The target is the sulfurtransferase TusA from Buchnera aphidicola.

Target sequence: MKINQIKILNLLGLKCPIPIMQLKNKIRTMKKKEKLIVLSDDIYSKREIMLFCNCMGHNIIQITYKKKIIKYYIERQ

Starting antibody Fv, numbered sequentially along each chain: VH: EVQLQQPGPVLVKPGASVRMSCKASGYTFTSDEVNWVKQSHGKSLEWIGIIFRATLLKKYNQKFKGKATLTVDTSSSTAYMELNSLTSEDSAVYYCTRRYHDSSRDEEIEYWGQGTSVTVSS VL: DVVLTQTPLSLPVNIGDQASISCKSTKSLLENNIIIYLDWYLQKPGQSPQLLIYLNSKRASGVPDRFSGSGSGTDFTLKISRVEAEDLGVYYCFQALFPLTFGSGTKLEIK

Folding the sequences together gives this model.
């Protein structure tokens, strides 16, 4: 497996609607199949993030939690 | 202090459509989601759907797909729901609701409109 | 879809009593072993619903500490340690995973 640099989008401390708008902007700059790690502490953004990825066809590989931090592994389609 | 303004009671004929508004007043628009809820007389609450203002993405309860349409005026703090092809089963009170996180107190505040009573009669 | 079943449907009490309301879910509401997407609402007579408890155990702004939520997985409980007249009405549990779902309701009323 080649080591591709996985981009990180840090949304900690941000509240709706900022997290989803920054995610949209970041994904637009990515190539197909490129992976993104998104860090958020806004648990209420999760529904919108998941709906966005589903509607746009992006793959959520994994969601992990540590304390209040939610980590999304997303692959652009 | 902070309120979601909904129109008062409406009387409509079967087969017609009705469009109701939900306007935030008295605060800055910081919440992204607007939910809509139906309550028929003497019955439980039913979730109709959600619209996100930032993305305009929507999710409907399957029961209300094709019945309800959610929109938002991006230039104002107003959300809308339209119900089409009305029947007597659509007679109910319809609420809009929005949740707000108070960062200074680390608490949730949830606002509900007073509801719009829709009566469908021939 | 998730179904939320509340018991009892009607709960008569005296002022000052403790009250306990059960909500059972057909699917676990525990997300990633950390977050429980269950809320509680009170609808007083003639009023819109109001949020009491969110994320199973957190009190919404302005809610007195006599209200507490607990439970896990599929079984949840709302407790009122000392019922006051202002607590009368219908209580709903609510789950915040799509599709969002309300419980059947429990009416708290004076004996």

Every structure and effect described here comes from computational prediction rather than measurement.

## Mutant 1: three aromatic replacements

The template, meaning the best design so far, is initially the starting antibody. Its heavy-chain Asp32 lies against target Cys16 and Pro17, near the like-charged Glu48. Heavy-chain Phe52 contacts target Arg47, Glu48 and Leu51, and light-chain Asn32 meets target Tyr65. What do heavy-chain D32W and F52Y with light-chain N32Y do?

The mutant scores far below the template and has no reliable pose. Added bulk may crowd the interface.

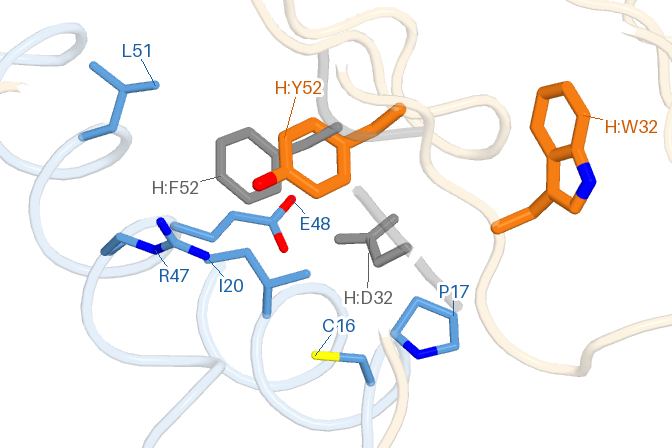
Heavy-chain F52Y and D32W are overlaid on the template pose near target Cys16, Pro17, Arg47 and Glu48, with old side chains gray, new ones orange and target residues blue. These views use one predicted model apiece and draw its polar contacts as dashes; the text goes by what most predictions agree on, which may be fewer bonds.

## Mutant 2: CDR-H2 and CDR-H3

Heavy-chain Leu57 rests on target Leu51, Phe52 and Cys55, while heavy-chain Lys58 grazes Leu51 and heavy-chain Glu108 contacts target Tyr44. How does the combination of L57P, K58S and E108I fare?

Computed binding drops sharply, and the placement is uncertain. Proline could both distort the loop and give up leucine's hydrophobic contacts.

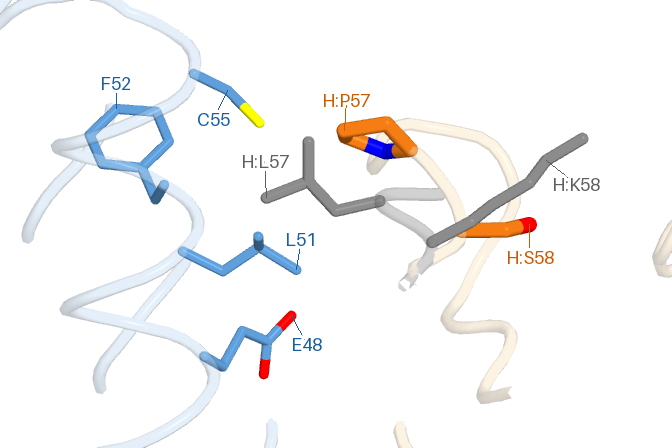
Heavy-chain L57P and K58S are overlaid on the template pose beside target Leu51, Phe52 and Cys55.

## Mutant 3: two peripheral residues

Heavy-chain Thr30 only brushes target Cys16 and Pro17, as heavy-chain Arg99 does target Tyr44. What follows from T30D and R99S?

This is a much poorer predicted binder, without a dependable pose. Such faint contacts do not explain the loss, though altered charge or loop shape might.

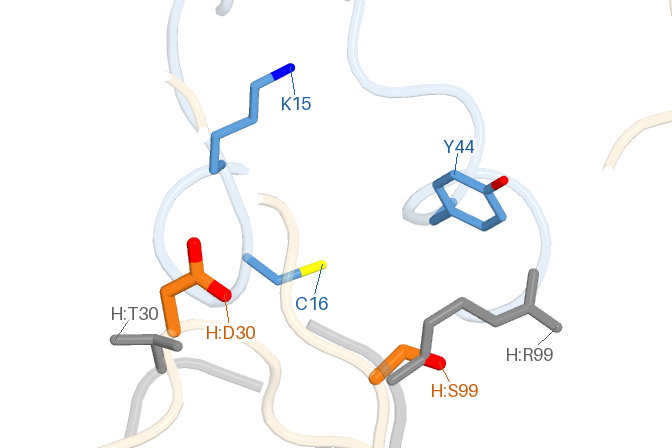
Heavy-chain T30D and R99S are overlaid on the template pose near target Lys15, Cys16 and Tyr44.

## Mutant 4: a serine and two tryptophans

Heavy-chain Ala54 sits against target Pro17 and Met21. Light-chain Tyr37 skims target Ile43, Lys46 and Tyr65, and light-chain Leu100 skims Arg47. How does the antibody respond to heavy-chain A54S with light-chain Y37W and L100W?

It underperforms badly in silico, and no trustworthy pose emerges. The tryptophans may need more room than is available.

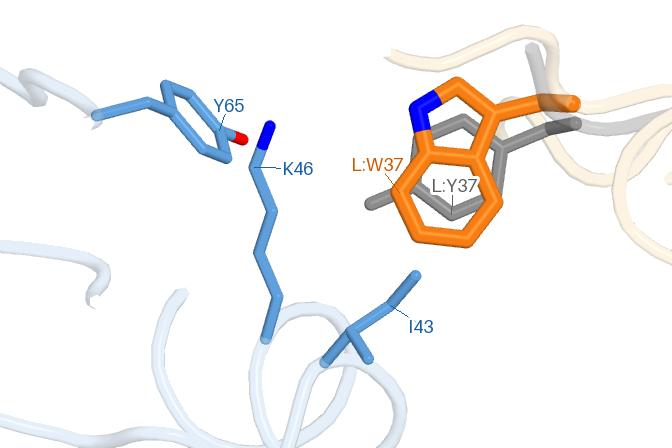
Light-chain Y37W is overlaid on the template pose near target Ile43, Lys46 and Tyr65.

## Mutant 5: leucine and lysine in CDR-H2

Heavy-chain Phe52 and Leu57 together cover a target helix from Arg47 to Cys55, both touching Leu51. What happens with F52L and L57K?

Computed binding falls steeply, leaving the pose unresolved. Removing a ring and bringing a charge to a largely hydrophobic patch could both contribute.

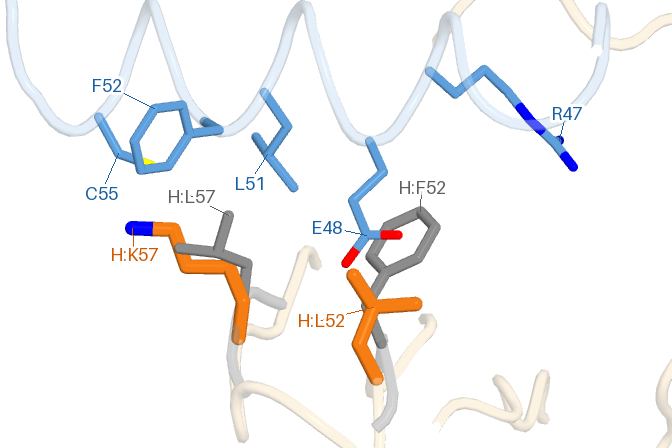
Heavy-chain L57K and F52L are overlaid on the template pose near target Arg47, Leu51, Phe52 and Cys55.

## Mutant 6: asparagines in CDR-H2

The same heavy-chain pair flanking target Leu51 now takes F52N and L57N. Light-chain Y37F also removes the hydroxyl from a residue just reaching target Ile43, Lys46 and Tyr65. Where does this mutant land?

It scores well below the template, with no convincing pose. Small polar amides are probably poor partners for the helix's nonpolar face.

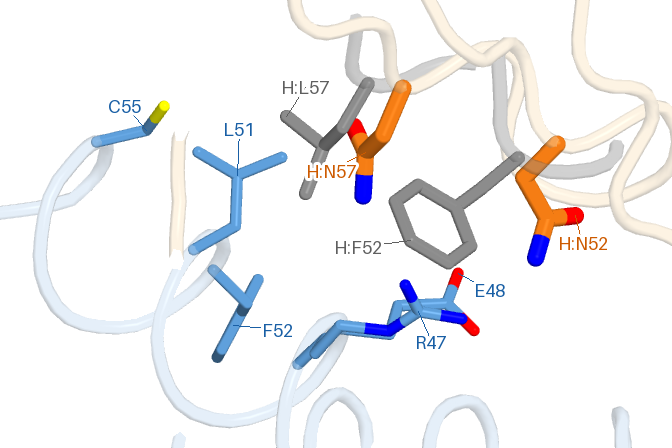
Heavy-chain L57N and F52N are overlaid on the template pose near target Glu48, Leu51, Phe52 and Cys55.

## Mutant 7: two tyrosines and a serine

Heavy-chain Glu108 contacts target Tyr44, light-chain Asn32 contacts target Tyr65, and light-chain Leu55 contacts target Ile43. What comes of heavy-chain E108Y with light-chain N32S and L55Y?

The mutant is a better predicted binder and becomes the template. In a shifted pose, light-chain Ser32 hydrogen-bonds to the backbone of target Ile63. Heavy-chain Tyr108 only grazes Ile43, and light-chain Tyr55 has no stable partner. Heavy-chain Asp32 leaves target Cys16, Pro17 and Glu48, so relieved charge repulsion may help, but no single mutation can be credited.

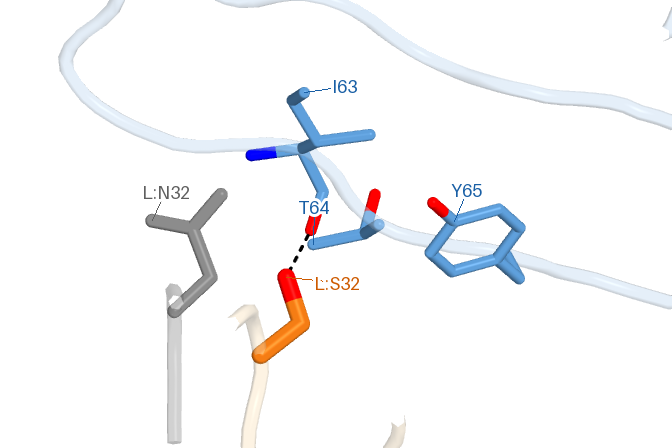
Light-chain N32S is shown near target Ile63, Thr64 and Tyr65, with the old binder overlaid on the new pose.

## Mutant 8: glycine, threonine and methionine

In this template, heavy-chain Ser31 meets target Tyr44, and heavy-chain Phe52 still covers target Arg47, Glu48 and Leu51. Light-chain Phe98 spans target Arg47, Met50, Leu51 and Asn54. What is the effect of heavy-chain S31G and F52T with light-chain F98M?

Computed binding goes down a long way. The pose moves, the new glycine and threonine hardly reach the target, and the methionine retains only Leu51. Heavy-chain Thr55 also loses its hydrogen bond to target Glu48. The two rings probably provided coverage that their replacements cannot.

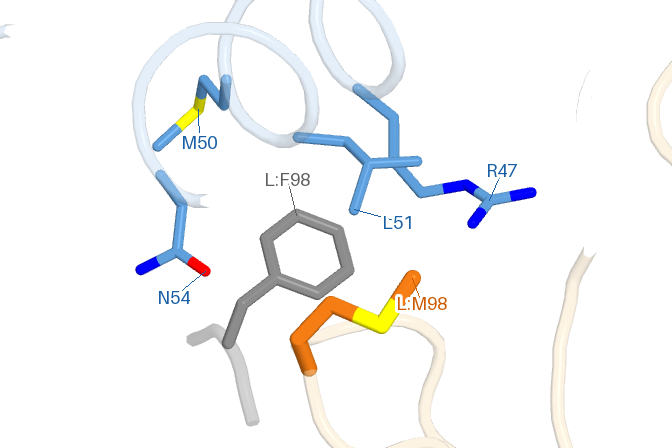
Light-chain F98M is shown beside target Arg47, Met50, Leu51 and Asn54.

## Mutant 9: glycine, isoleucine and tryptophan

The same residues, facing target Tyr44 and the helix around Leu51, now receive heavy-chain S31G and F52I and light-chain F98W. How does this set compare with the template?

It is a far poorer predicted binder whose pose cannot be trusted. Hydrophobicity alone may not replace phenylalanine's shape, although the glycine shared with the previous mutant could also matter.

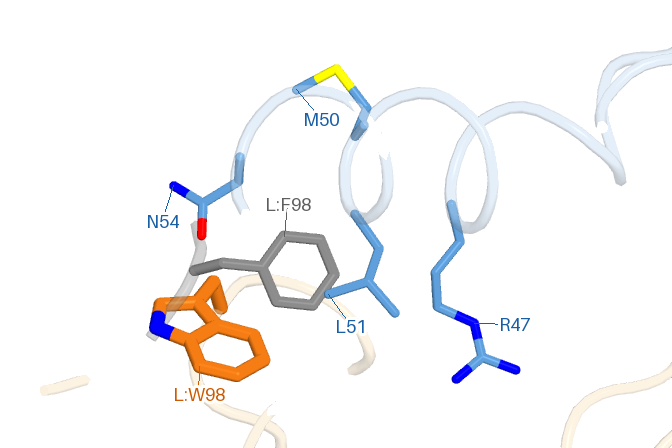
Light-chain F98W is shown with target Arg47, Met50, Leu51 and Asn54.

## Mutant 10: CDR-H3 and CDR-L1

Heavy-chain His101 lies on target Ile43 and Tyr44. Light-chain Glu31 forms a salt bridge with target Lys46, hydrogen-bonds to Tyr65 and touches Ile63. Light-chain Tyr37 hydrogen-bonds to Lys46 and contacts target Met50. What do heavy-chain H101I and light-chain E31Y and Y37Q bring?

The mutant underperforms heavily in silico. Heavy-chain Ile101 keeps the histidine's partners, but the pose shifts. Light-chain Tyr31 bonds to the backbone at target Asn54 and His58, while light-chain Gln37 scarcely reaches Met50. Losing both bonds to Lys46 may outweigh the new ones.

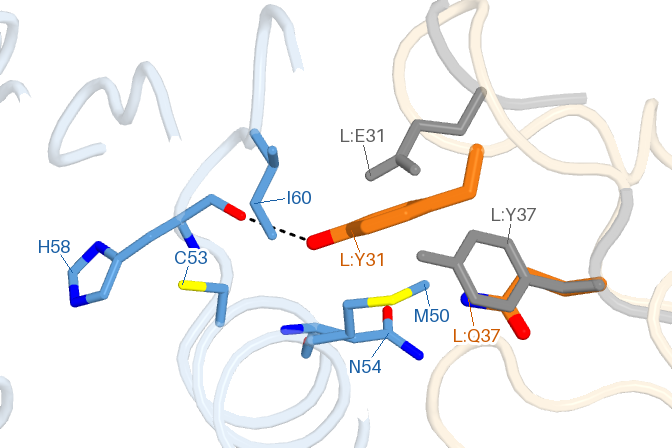
Light-chain E31Y and Y37Q are shown near target Met50, Asn54, His58 and Ile60, with the old binder overlaid on the new pose.

## Mutant 11: two light-chain asparagines

Light-chain Tyr54, a framework residue, has no lasting target contact here, and light-chain Leu97 brushes target Met50. What do Y54N and L97N change?

Computed binding goes up, making this the template. The pose adjusts, and light-chain Asn54 both nestles against target Tyr44 and hydrogen-bonds to it, while light-chain Asn97 has no regular partner. Heavy-chain Arg99 also settles on Tyr44. A smaller residue at light-chain 54 may let that target ring fit more closely.

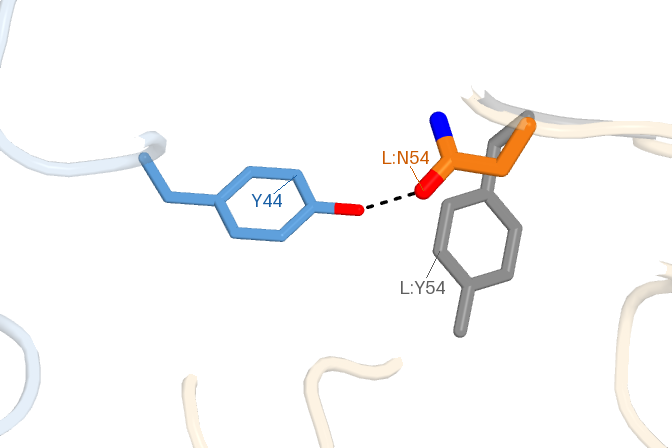
Light-chain Y54N is shown beside target Tyr44, with the old binder overlaid on the new pose.

## Mutant 12: methionine and proline

Heavy-chain Thr55 touches target Ile20 and hydrogen-bonds to Glu48. Light-chain Tyr37 now touches target Ile43 and hydrogen-bonds to Lys46. How do heavy-chain T55M and light-chain Y37P perform?

The mutant scores below the template. The methionine reaches target Lys24 and Phe52 instead, and the proline makes no consistent contact. The new packing probably fails to repay the lost hydrogen bonds.

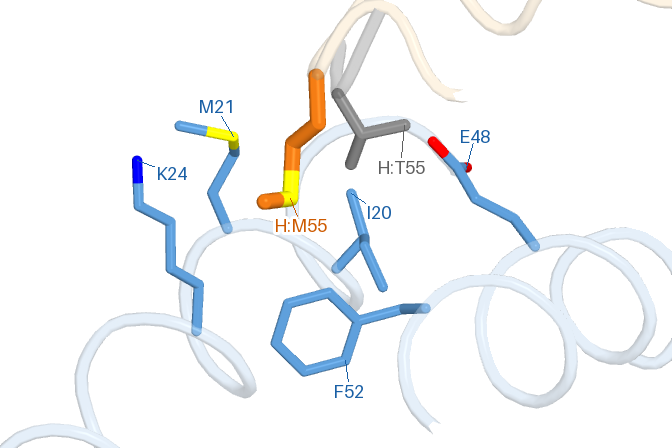
Heavy-chain T55M is shown among target Ile20, Lys24, Glu48 and Phe52.

## Mutant 13: adjacent CDR-H2 residues

Heavy-chain Ala54 now sits just within reach of target Pro17, Ile20, Met21 and Glu48, beside heavy-chain Thr55 and its bond to Glu48. What results from A54Y with T55M?

Computed binding declines markedly. The tyrosine meets target Met21 and the methionine meets target Ile20, Lys24 and Phe52, but the Glu48 bond is again absent. That polar link may matter more than extra hydrophobic surface.

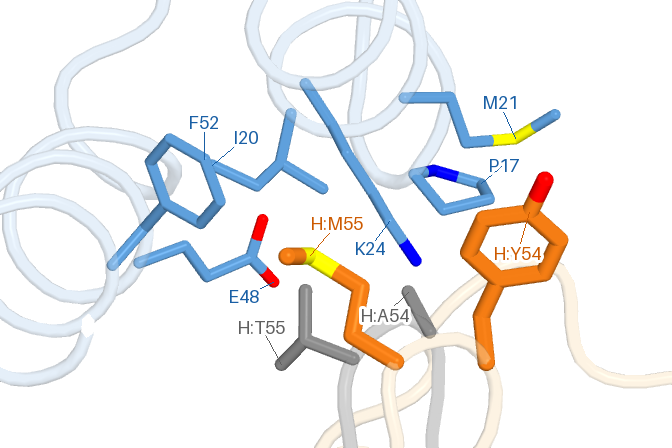
Heavy-chain T55M and A54Y are shown near target Ile20, Met21, Lys24, Glu48 and Phe52.

## Mutant 14: arginine, phenylalanine and glutamine

Heavy-chain Ala54 lightly touches the target around Pro17. Light-chain Asn54 bonds to target Tyr44, and light-chain Ala96 makes a backbone hydrogen bond to target Arg47. What about heavy-chain A54R with light-chain N54F and A96Q?

This is a poorer predicted binder. The arginine lies on Pro17 in a displaced pose, but the phenylalanine has no firm contact and the glutamine only grazes Arg47. Both hydrogen bonds disappear, as does CDR-H3 contact with target Lys15, which plausibly explains the decline.

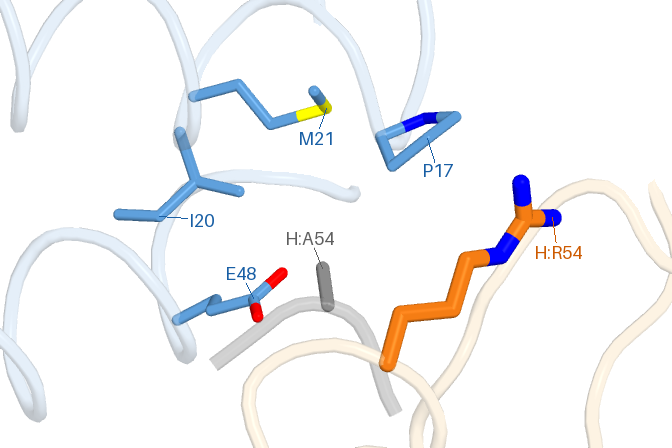
Heavy-chain A54R is shown near target Pro17, Ile20, Met21 and Glu48.

## Mutant 15: tyrosine, arginine and isoleucine

Heavy-chain Phe52 rests on target Glu48 and Leu51. Light-chain Ile35 contacts target Ile43 and Tyr65, and light-chain Tyr55 now contacts Ile43 and Tyr44. Where do heavy-chain F52Y and light-chain I35R and Y55I lead?

The mutant scores far below the template and docks differently. Heavy-chain Tyr52 lands on target Met50, and neither new light-chain residue holds a contact. Disrupting the hydrophobic cover over Ile43 is one likely cause.

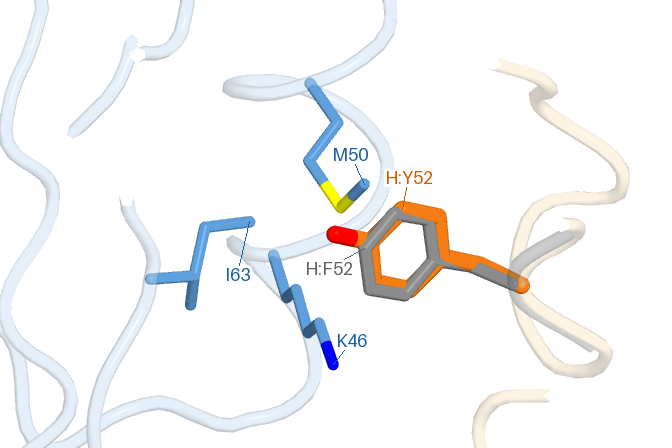
Heavy-chain F52Y is shown near target Lys46, Met50 and Ile63, with the old binder overlaid on the new pose.

## Mutant 16: leucine, lysine and glutamine

Heavy-chain Lys58 skims target Leu51, light-chain Asn54 bonds to target Tyr44, and light-chain Phe98 lies against target Arg47. How do heavy-chain K58L and light-chain N54K and F98Q work out?

They underperform by a wide margin in silico. All three new side chains make only glancing contact, and heavy-chain Tyr108 loses target Lys15. Glutamine probably cannot replace a flat ring against Arg47, and lysine may suit this basic target poorly.

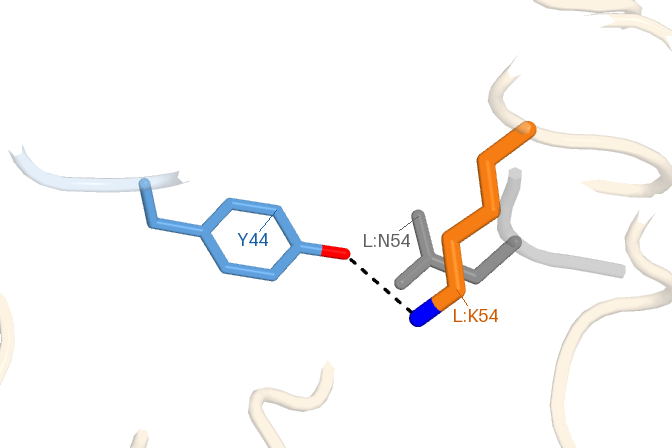
Light-chain N54K is shown beside target Tyr44.

## Mutant 17: phenylalanine, glycine and aspartate

Heavy-chain His101 now contacts target Lys15. Light-chain Asn54 bonds to target Tyr44, while light-chain Asn56 has no settled partner. What happens with heavy-chain H101F and light-chain N54G and N56D?

The mutant outperforms the template in silico and replaces it. Heavy-chain Phe101 stays on Lys15, and light-chain Asp56 forms a salt bridge with target Lys68. Light-chain Ile35 gains target Lys46 and Ile70, although light-chain Glu31 lets go of Lys46 and Tyr65. The new charge pair may drive the gain, but it is not tested alone. Light-chain Gly54 makes no steady contact, suggesting that small size matters more there than the Tyr44 bond.

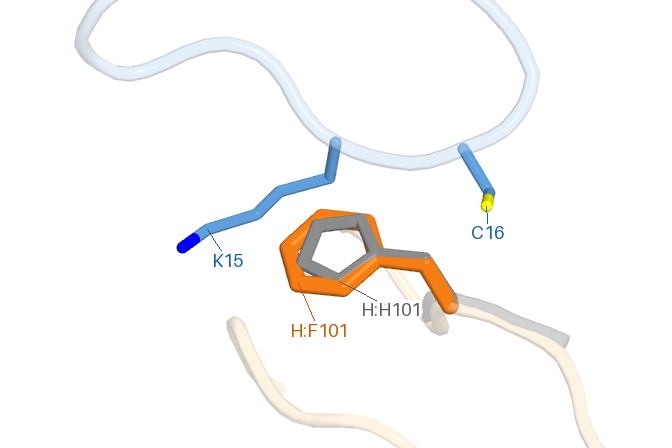
Heavy-chain H101F is shown near target Lys15 and Cys16.

## What the predictions favor

Mutant 17 is the best design overall, a far better predicted binder than the start, with a confidently modelled interface. It carries heavy-chain H101F and E108Y and light-chain N32S, Y54G, L55Y, N56D and L97N.

Its sequence is: VH: EVQLQQPGPVLVKPGASVRMSCKASGYTFTSDEVNWVKQSHGKSLEWIGIIFRATLLKKYNQKFKGKATLTVDTSSSTAYMELNSLTSEDSAVYYCTRRYFDSSRDEYIEYWGQGTSVTVSS VL: DVVLTQTPLSLPVNIGDQASISCKSTKSLLESNIIIYLDWYLQKPGQSPQLLIGYDSKRASGVPDRFSGSGSGTDFTLKISRVEAEDLGVYYCFQANFPLTFGSGTKLEIK

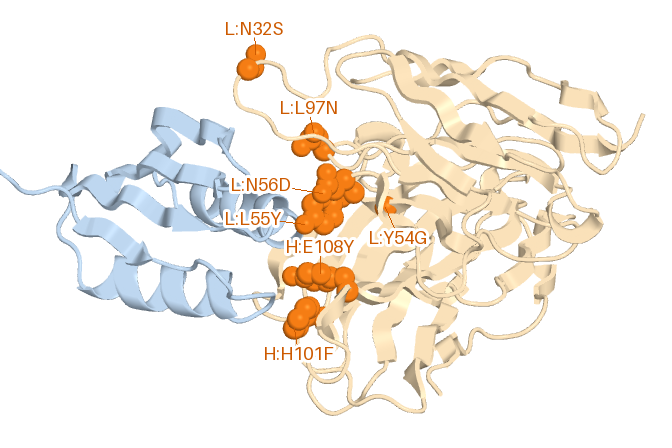
The final complex is shown with the target pale blue, the binder pale orange and side chains that differ from the start as orange spheres.

Because every mutant combines mutations, preferences at single positions remain inferences. On the target helix from Arg47 to Cys55, the predictions favor hydrophobic cover from heavy-chain Phe52 and Leu57 and light-chain Phe98. Polar anchors accompany it: heavy-chain Glu33 pairs with target Arg47, light-chain Ala96 makes a backbone bond to that arginine, and heavy-chain Thr55 bonds to target Glu48.

Aromatic residues suit the neighboring surface. Heavy-chain Phe101 and Tyr108 meet target Lys15, with Tyr108 also touching Tyr44 and hydrogen-bonding to Asp42 and the Cys16 backbone. Light-chain Ile35, Tyr37 and Tyr55 cover the region around target Ile43, Tyr44 and Tyr65. Light-chain Asn97 offers a hydrogen bond to target Lys46, an acidic light-chain 56 complements target Lys68, and light-chain 54 fares best when small.

The predictions discourage replacing heavy-chain Phe52 or Leu57, or light-chain Tyr37 or Phe98. They also argue against large side chains at position 54 of either chain, and against trading the bond to target Glu48 for more hydrophobic bulk.